Substitutions in a minibinder against a plant mitogen-activated protein kinase

The minibinder covered one helix and the neighbouring loops of a mitogen-activated protein kinase from flowering plants (Mesangiospermae), a surface that mixes hydrophobic and positively charged side chains. All structures were computed, so every binding effect described here is a prediction rather than a measurement.

Target sequence: MATLVEPPDGIRHRGKHYYSMWQTLFEVDTKYVPIKPIGRGAYGIVCSSINRVTNEKVAIKKINNVFENRIDALRTLRELKLLRHIRHENVIALKDVMMPIHRTSFKDVYFVYELMDTDLHQIIKSSQPLSSDHCKYFLFQLLRGLKYLHSANILHRDLKPGNLLINANCDLKYILGWPEPVEVLANS

Starting binder, 91 residues: MTKEELVKKMNEIVEEKAGGAPKLRRRLLRAAEKVAEAPLDEVEKVFYLELIKVFMAVADDEEADEEVEEILVDVIFEFLKLYNKYADDNQ

The predicted pose of the binder on its target:
Amino acid sequence: MATLVEPPDGIRHRGKHYYSMWQTLFEVDTKYVPIKPIGRGAYGIVCSSINRVTNEKVAIKKINNVFENRIDALRTLRELKLLRHIRHENVIALKDVMMPIHRTSFKDVYFVYELMDTDLHQIIKSSQPLSSDHCKYFLFQLLRGLKYLHSANILHRDLKPGNLLINANCDLKYILGWPEPVEVLANS
Amino acid sequence: MTKEELVKKMNEIVEEKAGGAPKLRRRLLRAAEKVAEAPLDEVEKVFYLELIKVFMAVADDEEADEEVEEILVDVIFEFLKLYNKYADDNQ
Repeated sequence: MATLVEPPDGIRHRGKHYYSMWQTLFEVDTKYVPIKPIGRGAYGIVCSSINRVTNEKVAIKKINNVFENRIDALRTLRELKLLRHIRHENVIALKDVMMPIHRTSFKDVYFVYELMDTDLHQIIKSSQPLSSDHCKYFLFQLLRGLKYLHSANILHRDLKPGNLLINANCDLKYILGWPEPVEVLANS
Repeated sequence: MTKEELVKKMNEIVEEKAGGAPKLRRRLLRAAEKVAEAPLDEVEKVFYLELIKVFMAVADDEEADEEVEEILVDVIFEFLKLYNKYADDNQ
């Protein structure tokens, strides 16, 4: 459960509000209303949230100390570059990046992604049967996304079911192997 | 180390490492300028925010190649070494 809190120094910055979840402070734009934490890893915490302006559900990933070490910083830069420059209905979008203003958290960065419901690996492992029409639709979307990635010179050959995120509308979106995509984007 | 010495050394690192990447060089020199303009009690905040701004600007730049990306990260980590010394001296 995300809990609205006061800024640590008592100074409220314009356009920001503060939430606590799993003993971690989130400083986010007021248009985002965190709901609950949905994942945790070495990078930090991911929460589900709603964008009040668009009424869209999003995943907000807090990355603690974006410059902790050189190798991870460079990987983050290159992954972020790919995610910010690709736009396709079958590829996960990075919707926003937030930089905190508060002194205790200004080393951290927040990435805002589409919130998806599950991934193809979870669907395959479930006892839930898939219709032929569902399989055709998923395959069509996968091939459309792959065609786009190839046209953008993105050579990502690992088509794992865990990299194929699915929402309730049966929309399928490929994630570019971003570390821990299930923890970021799946509320399961 | 004073703030002025910090900024001077930041500029030296930029000239040493980013001289061959004019657009990146310009972005990094502007970041150092913002640190120089910062009130003493905001130097840490401005330092990190300006580095993140340059990081994001390069991420958005389709013309930045892998060499530019490596130069940026090299400069960022030299800046961090320098800043840690500044912070230790001013605690």

The binder met the target through its third and fourth helices and the loop between them. Each mutant was made from, and compared with, the current lead, initially the starting design.

(1) F55L and D61A were made together. F55, in helix 3, lay against target F67, A73, T76 and L77, while the backbone of loop residue D61 hydrogen-bonded to target K81. The sequence containing both was predicted to bind far more loosely and was dropped. No reliable complex emerged. Leucine may have underfilled the ring's site, but the two effects could not be separated.

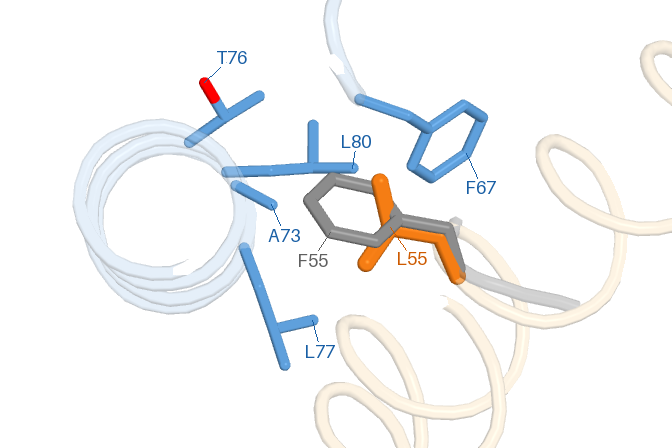
Binder F55L beside target F67, A73, T76, L77 and L80, with the old side chain gray, the new one orange and target residues blue. Each close-up shows one of several predicted models, with close polar atoms joined by dashes; the description keeps to bonds found in a majority of the models.

(2) F55M alone replaced the same ring, which rested on target F67, A73, T76 and L77. Predicted affinity was far lower than that of the current lead, and the binder could not be placed with confidence. Methionine is hydrophobic too, so the site probably needed the bulk and flat shape of phenylalanine.

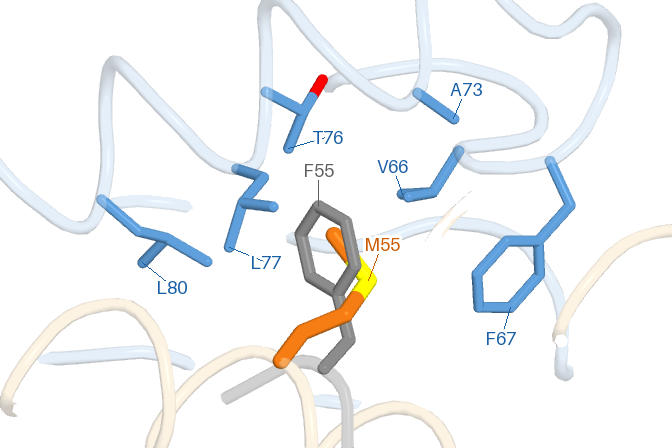
Binder F55M among target V66, F67, A73, T76, L77 and L80.

(3) E69F changed a helix 4 glutamate that touched target L77 and formed salt bridges with target R78 and K81. Given this substitution, the mutant was expected to fall short of the current lead. Its position on the target was uncertain. A neutral ring cannot pair with two positive charges, which plausibly explained the loss.

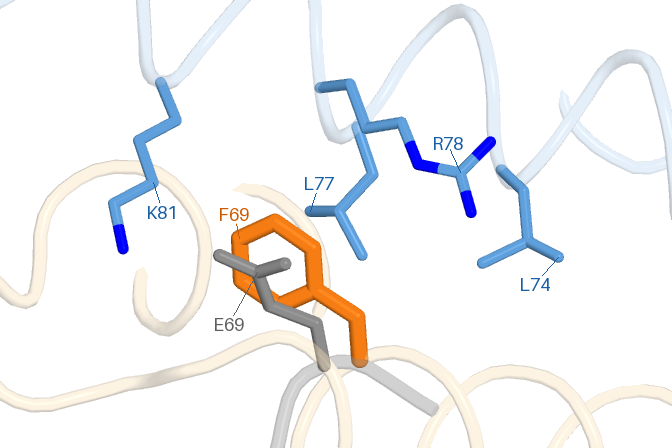
Binder E69F near target L74, L77, R78 and K81.

(4) I52L altered a helix 3 residue nestled against target V66, F67, M99 and V109. The likely effect, as modelled, was neither stronger nor weaker binding, and isoleucine stayed. Leucine touched target F67, M99 and P100, while binder F55 lost contact with target A73. The patch seemed to accept a differently branched side chain of equal size.

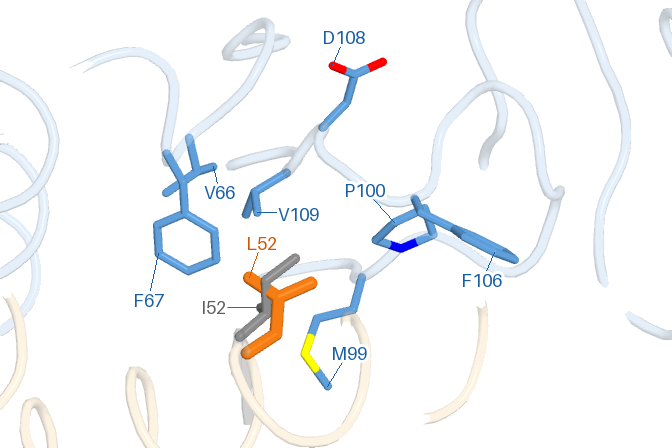
Binder I52L near target V66, F67, M99, P100 and V109.

(5) I52M was combined with V73Q. I52 contacted target V66, F67, M99 and V109, and V73, in helix 4, contacted target R70 and L74. The computed verdict was reduced binding, with no dependable binding mode. A polar amide may have suited the valine's nonpolar contacts poorly, although neither substitution was tested alone.

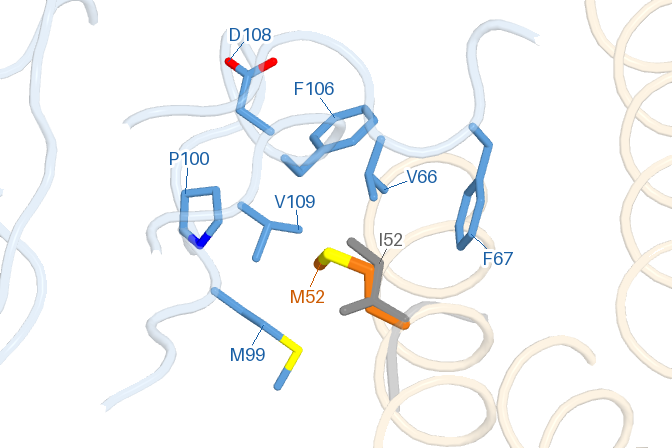
Binder I52M, laid onto the earlier design's pose, near target V66, F67, M99 and V109.

(6) F77V changed a helix 4 ring that spanned target F67, E68, N69, R70 and A73. With valine there, the modelled binder appeared to bind less tightly, and its placement was unresolved. Valine may have been too short to reach this surface, and its branching near the backbone is generally unfavorable in helices.

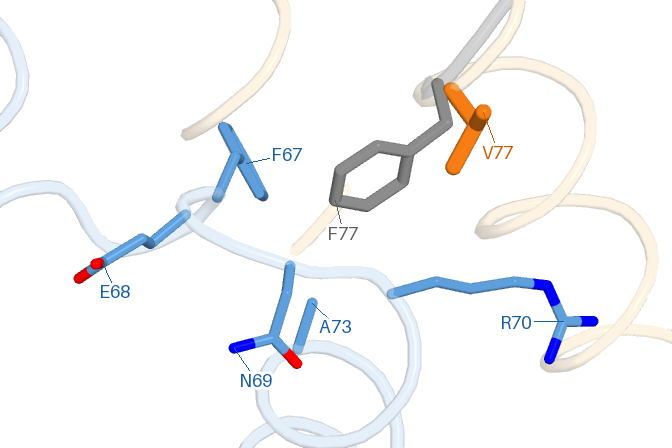
Binder F77V, laid onto the earlier design's pose, near target F67, E68, N69, R70 and A73.

(7) F77L replaced the same ring, which lay across target F67 through R70 and A73. The sequence containing it was predicted to bind far more tightly and became the current lead. Leucine kept only target F67 and R70. Elsewhere, binder E44 traded contact with target F106 for a hydrogen bond to the target R103 backbone. Binder Y48 gained target I101 and H102 while losing K107, and binder L51 left target F67. Leucine, longer than valine but less bulky than phenylalanine, may have preserved local packing while letting helix 3 settle against the target loop.

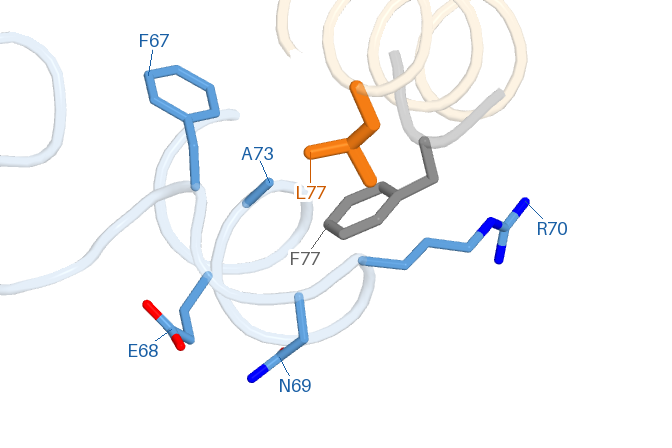
Binder F77L near target F67, E68, N69, R70 and A73.

(8) E62I and L72F were introduced together. Loop residue E62 rested against target H85 and hydrogen-bonded to it, whereas L72, in helix 4, only grazed target L77. The predicted effect was stronger binding, and both substitutions were carried forward. Each new side chain merely brushed the same partner as before. Binder V58 gained contact with target L77, and binder E66 lost contact with target R78. These small shifts did not explain the gain or show which substitution mattered.

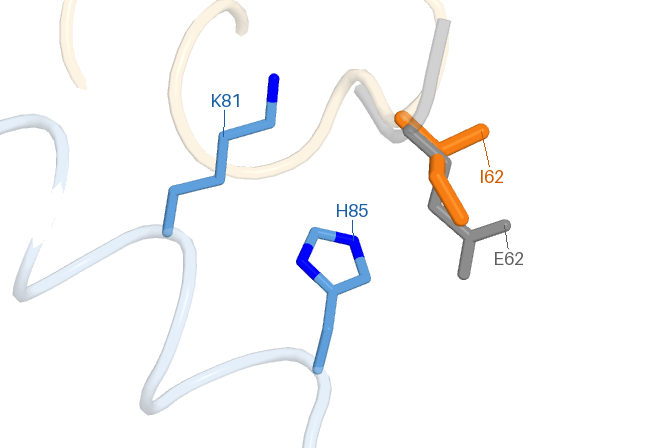
Binder E62I near target K81 and H85.

(9) M56I was paired with the reversion I62E. M56, in helix 3, lay against target L80 and R84, and I62 scarcely reached target H85. The computed verdict was greatly reduced binding, and no trustworthy complex was obtained. Isoleucine may have lacked methionine's reach and flexibility, but the reversion also undid part of the preceding change, so the loss could not be assigned to either.

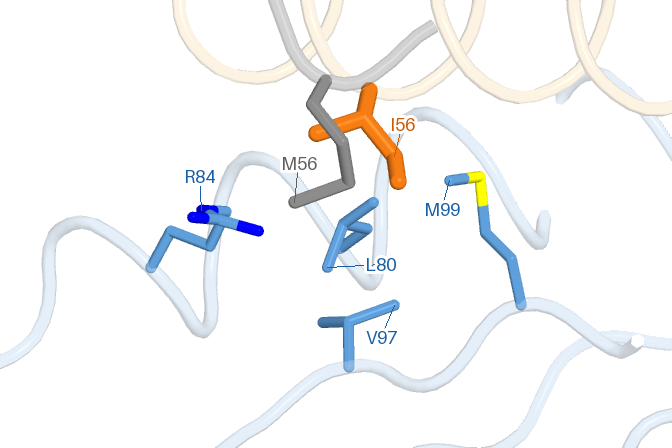
Binder M56I near target L80, R84, V97 and M99.

(10) L49E changed a helix 3 leucine in marginal contact with target I101. With glutamate there, the modelled binder appeared to bind more tightly, and this mutant became the current lead. E49 made fuller contact with target I101, and binder E44 gained target H102. No new salt bridge appeared. Glutamate perhaps suited this edge of the interface by laying its carbon stem on the target and leaving its charge in water.

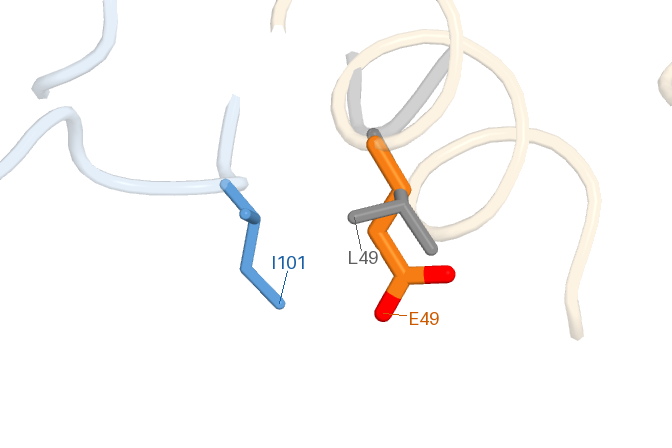
Binder L49E beside target I101.

(11) I62P altered the loop residue that by now rested on target H85. The sequence containing proline was predicted to bind with about unchanged tightness and was not adopted. Proline made no persistent target contact, suggesting that the isoleucine's contact contributed little or that a stiffer loop offset its loss.

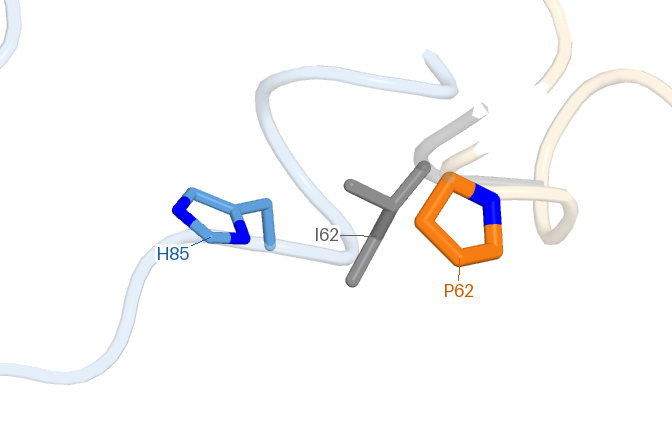
Binder I62P near target H85.

(12) K17Y changed a helix 1 lysine that had no lasting contact with the target. Predicted affinity was similar to that of the current lead, which was retained. Tyrosine did not engage the target either, probably because the position was too remote. Binder L51 picked up target F106 without evident benefit.

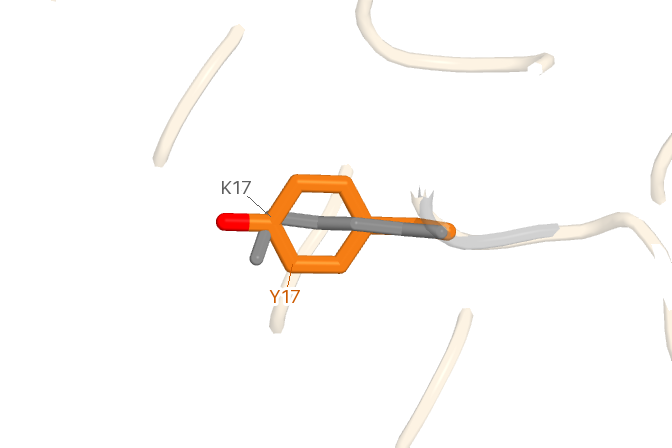
Binder K17Y, with no target residue close enough to be drawn.

(13) I52Y replaced an isoleucine that, in the current lead, touched target M99 and F106. Given this substitution, the mutant was expected to roughly equal the current lead, and it was not kept. Tyrosine retained only target M99, while binder L51 took up target F106. As with leucine earlier, the position seemed to tolerate a redistribution of its contacts.

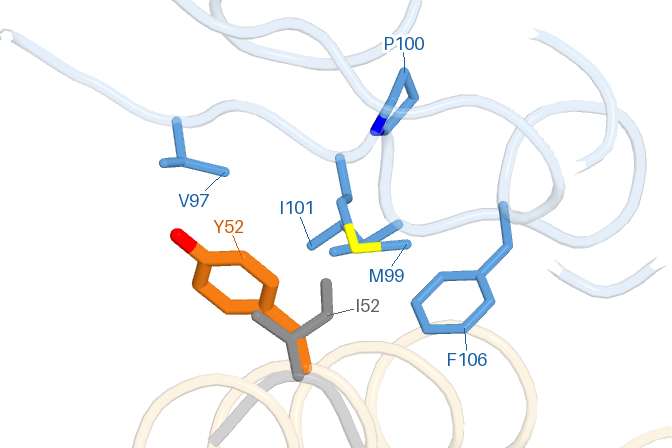
Binder I52Y near target V97, M99, P100, I101 and F106.

(14) V73F changed the helix 4 valine seated against target R70, A73 and L74. The predicted effect was much weaker binding. Phenylalanine touched target F67 and A73 but lost R70 and L74. The ring was probably too large for a spot where binder and target helices approached closely.

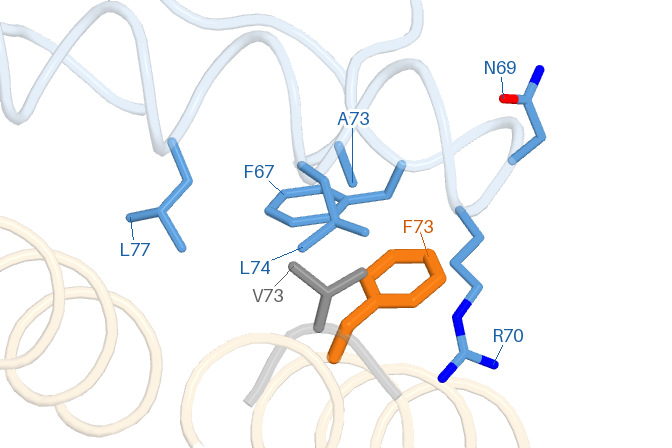
Binder V73F near target F67, R70, A73, L74 and L77.

(15) L80Y replaced a helix 4 leucine that bridged target F67 and F106. With tyrosine there, the modelled binder appeared to bind less tightly, so leucine remained. Tyrosine kept target F106 but lost F67, and a new contact between binder L51 and target F106 evidently did not compensate. The longer, more polar side chain may have fitted poorly between the two target rings.

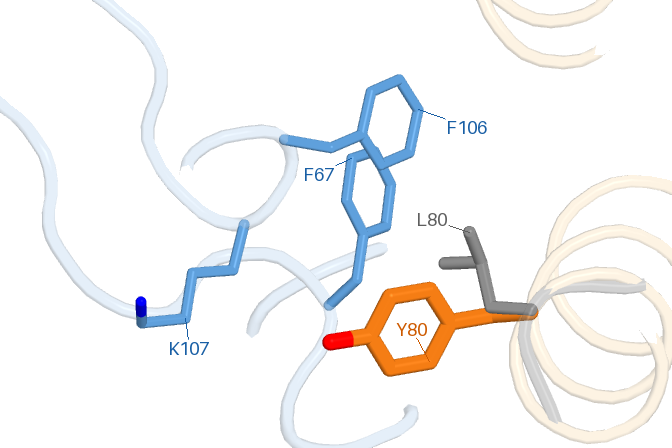
Binder L80Y near target F67, F106 and K107.

The best design overall was mutant 10, which carried L49E, E62I, L72F and F77L. It was predicted to bind far better than the starting design, and its interface was modelled with confidence.

Final sequence: MTKEELVKKMNEIVEEKAGGAPKLRRRLLRAAEKVAEAPLDEVEKVFYEELIKVFMAVADDIEADEEVEEIFVDVILEFLKLYNKYADDNQ

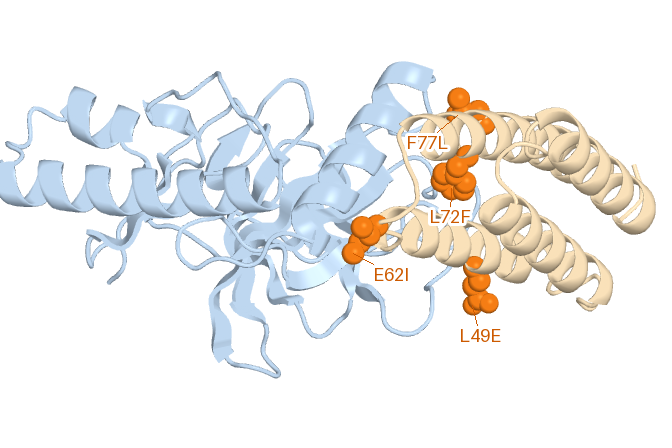
The final complex, with the target pale blue, the binder pale orange and the side chains that differ from the start as orange spheres.

The predictions favored a closely fitted hydrophobic core over target F67, L77, L80 and M99 and their neighbours. On the binder, this meant an aromatic phenylalanine at 55, a small valine at 73 and leucines at 77 and 80, with weaker evidence for methionine at 56. Around the core, acidic binder residues met the target's positive charges: D60 with R84, E69 with R78 and K81, E70 with R70 and R78, D74 with R70, and D88 with R103. Of these, only E69 was tested. Binder E44, Y48 and E49 covered the target loop around I101 to R103, with glutamate preferred over leucine at 49. Binder positions 17, 52 and 62 tolerated some variation. The predictions argued against removing the ring at 55, replacing the acid at 69 with a ring, placing aromatic side chains at 73, 77 or 80, and shortening 77 to valine.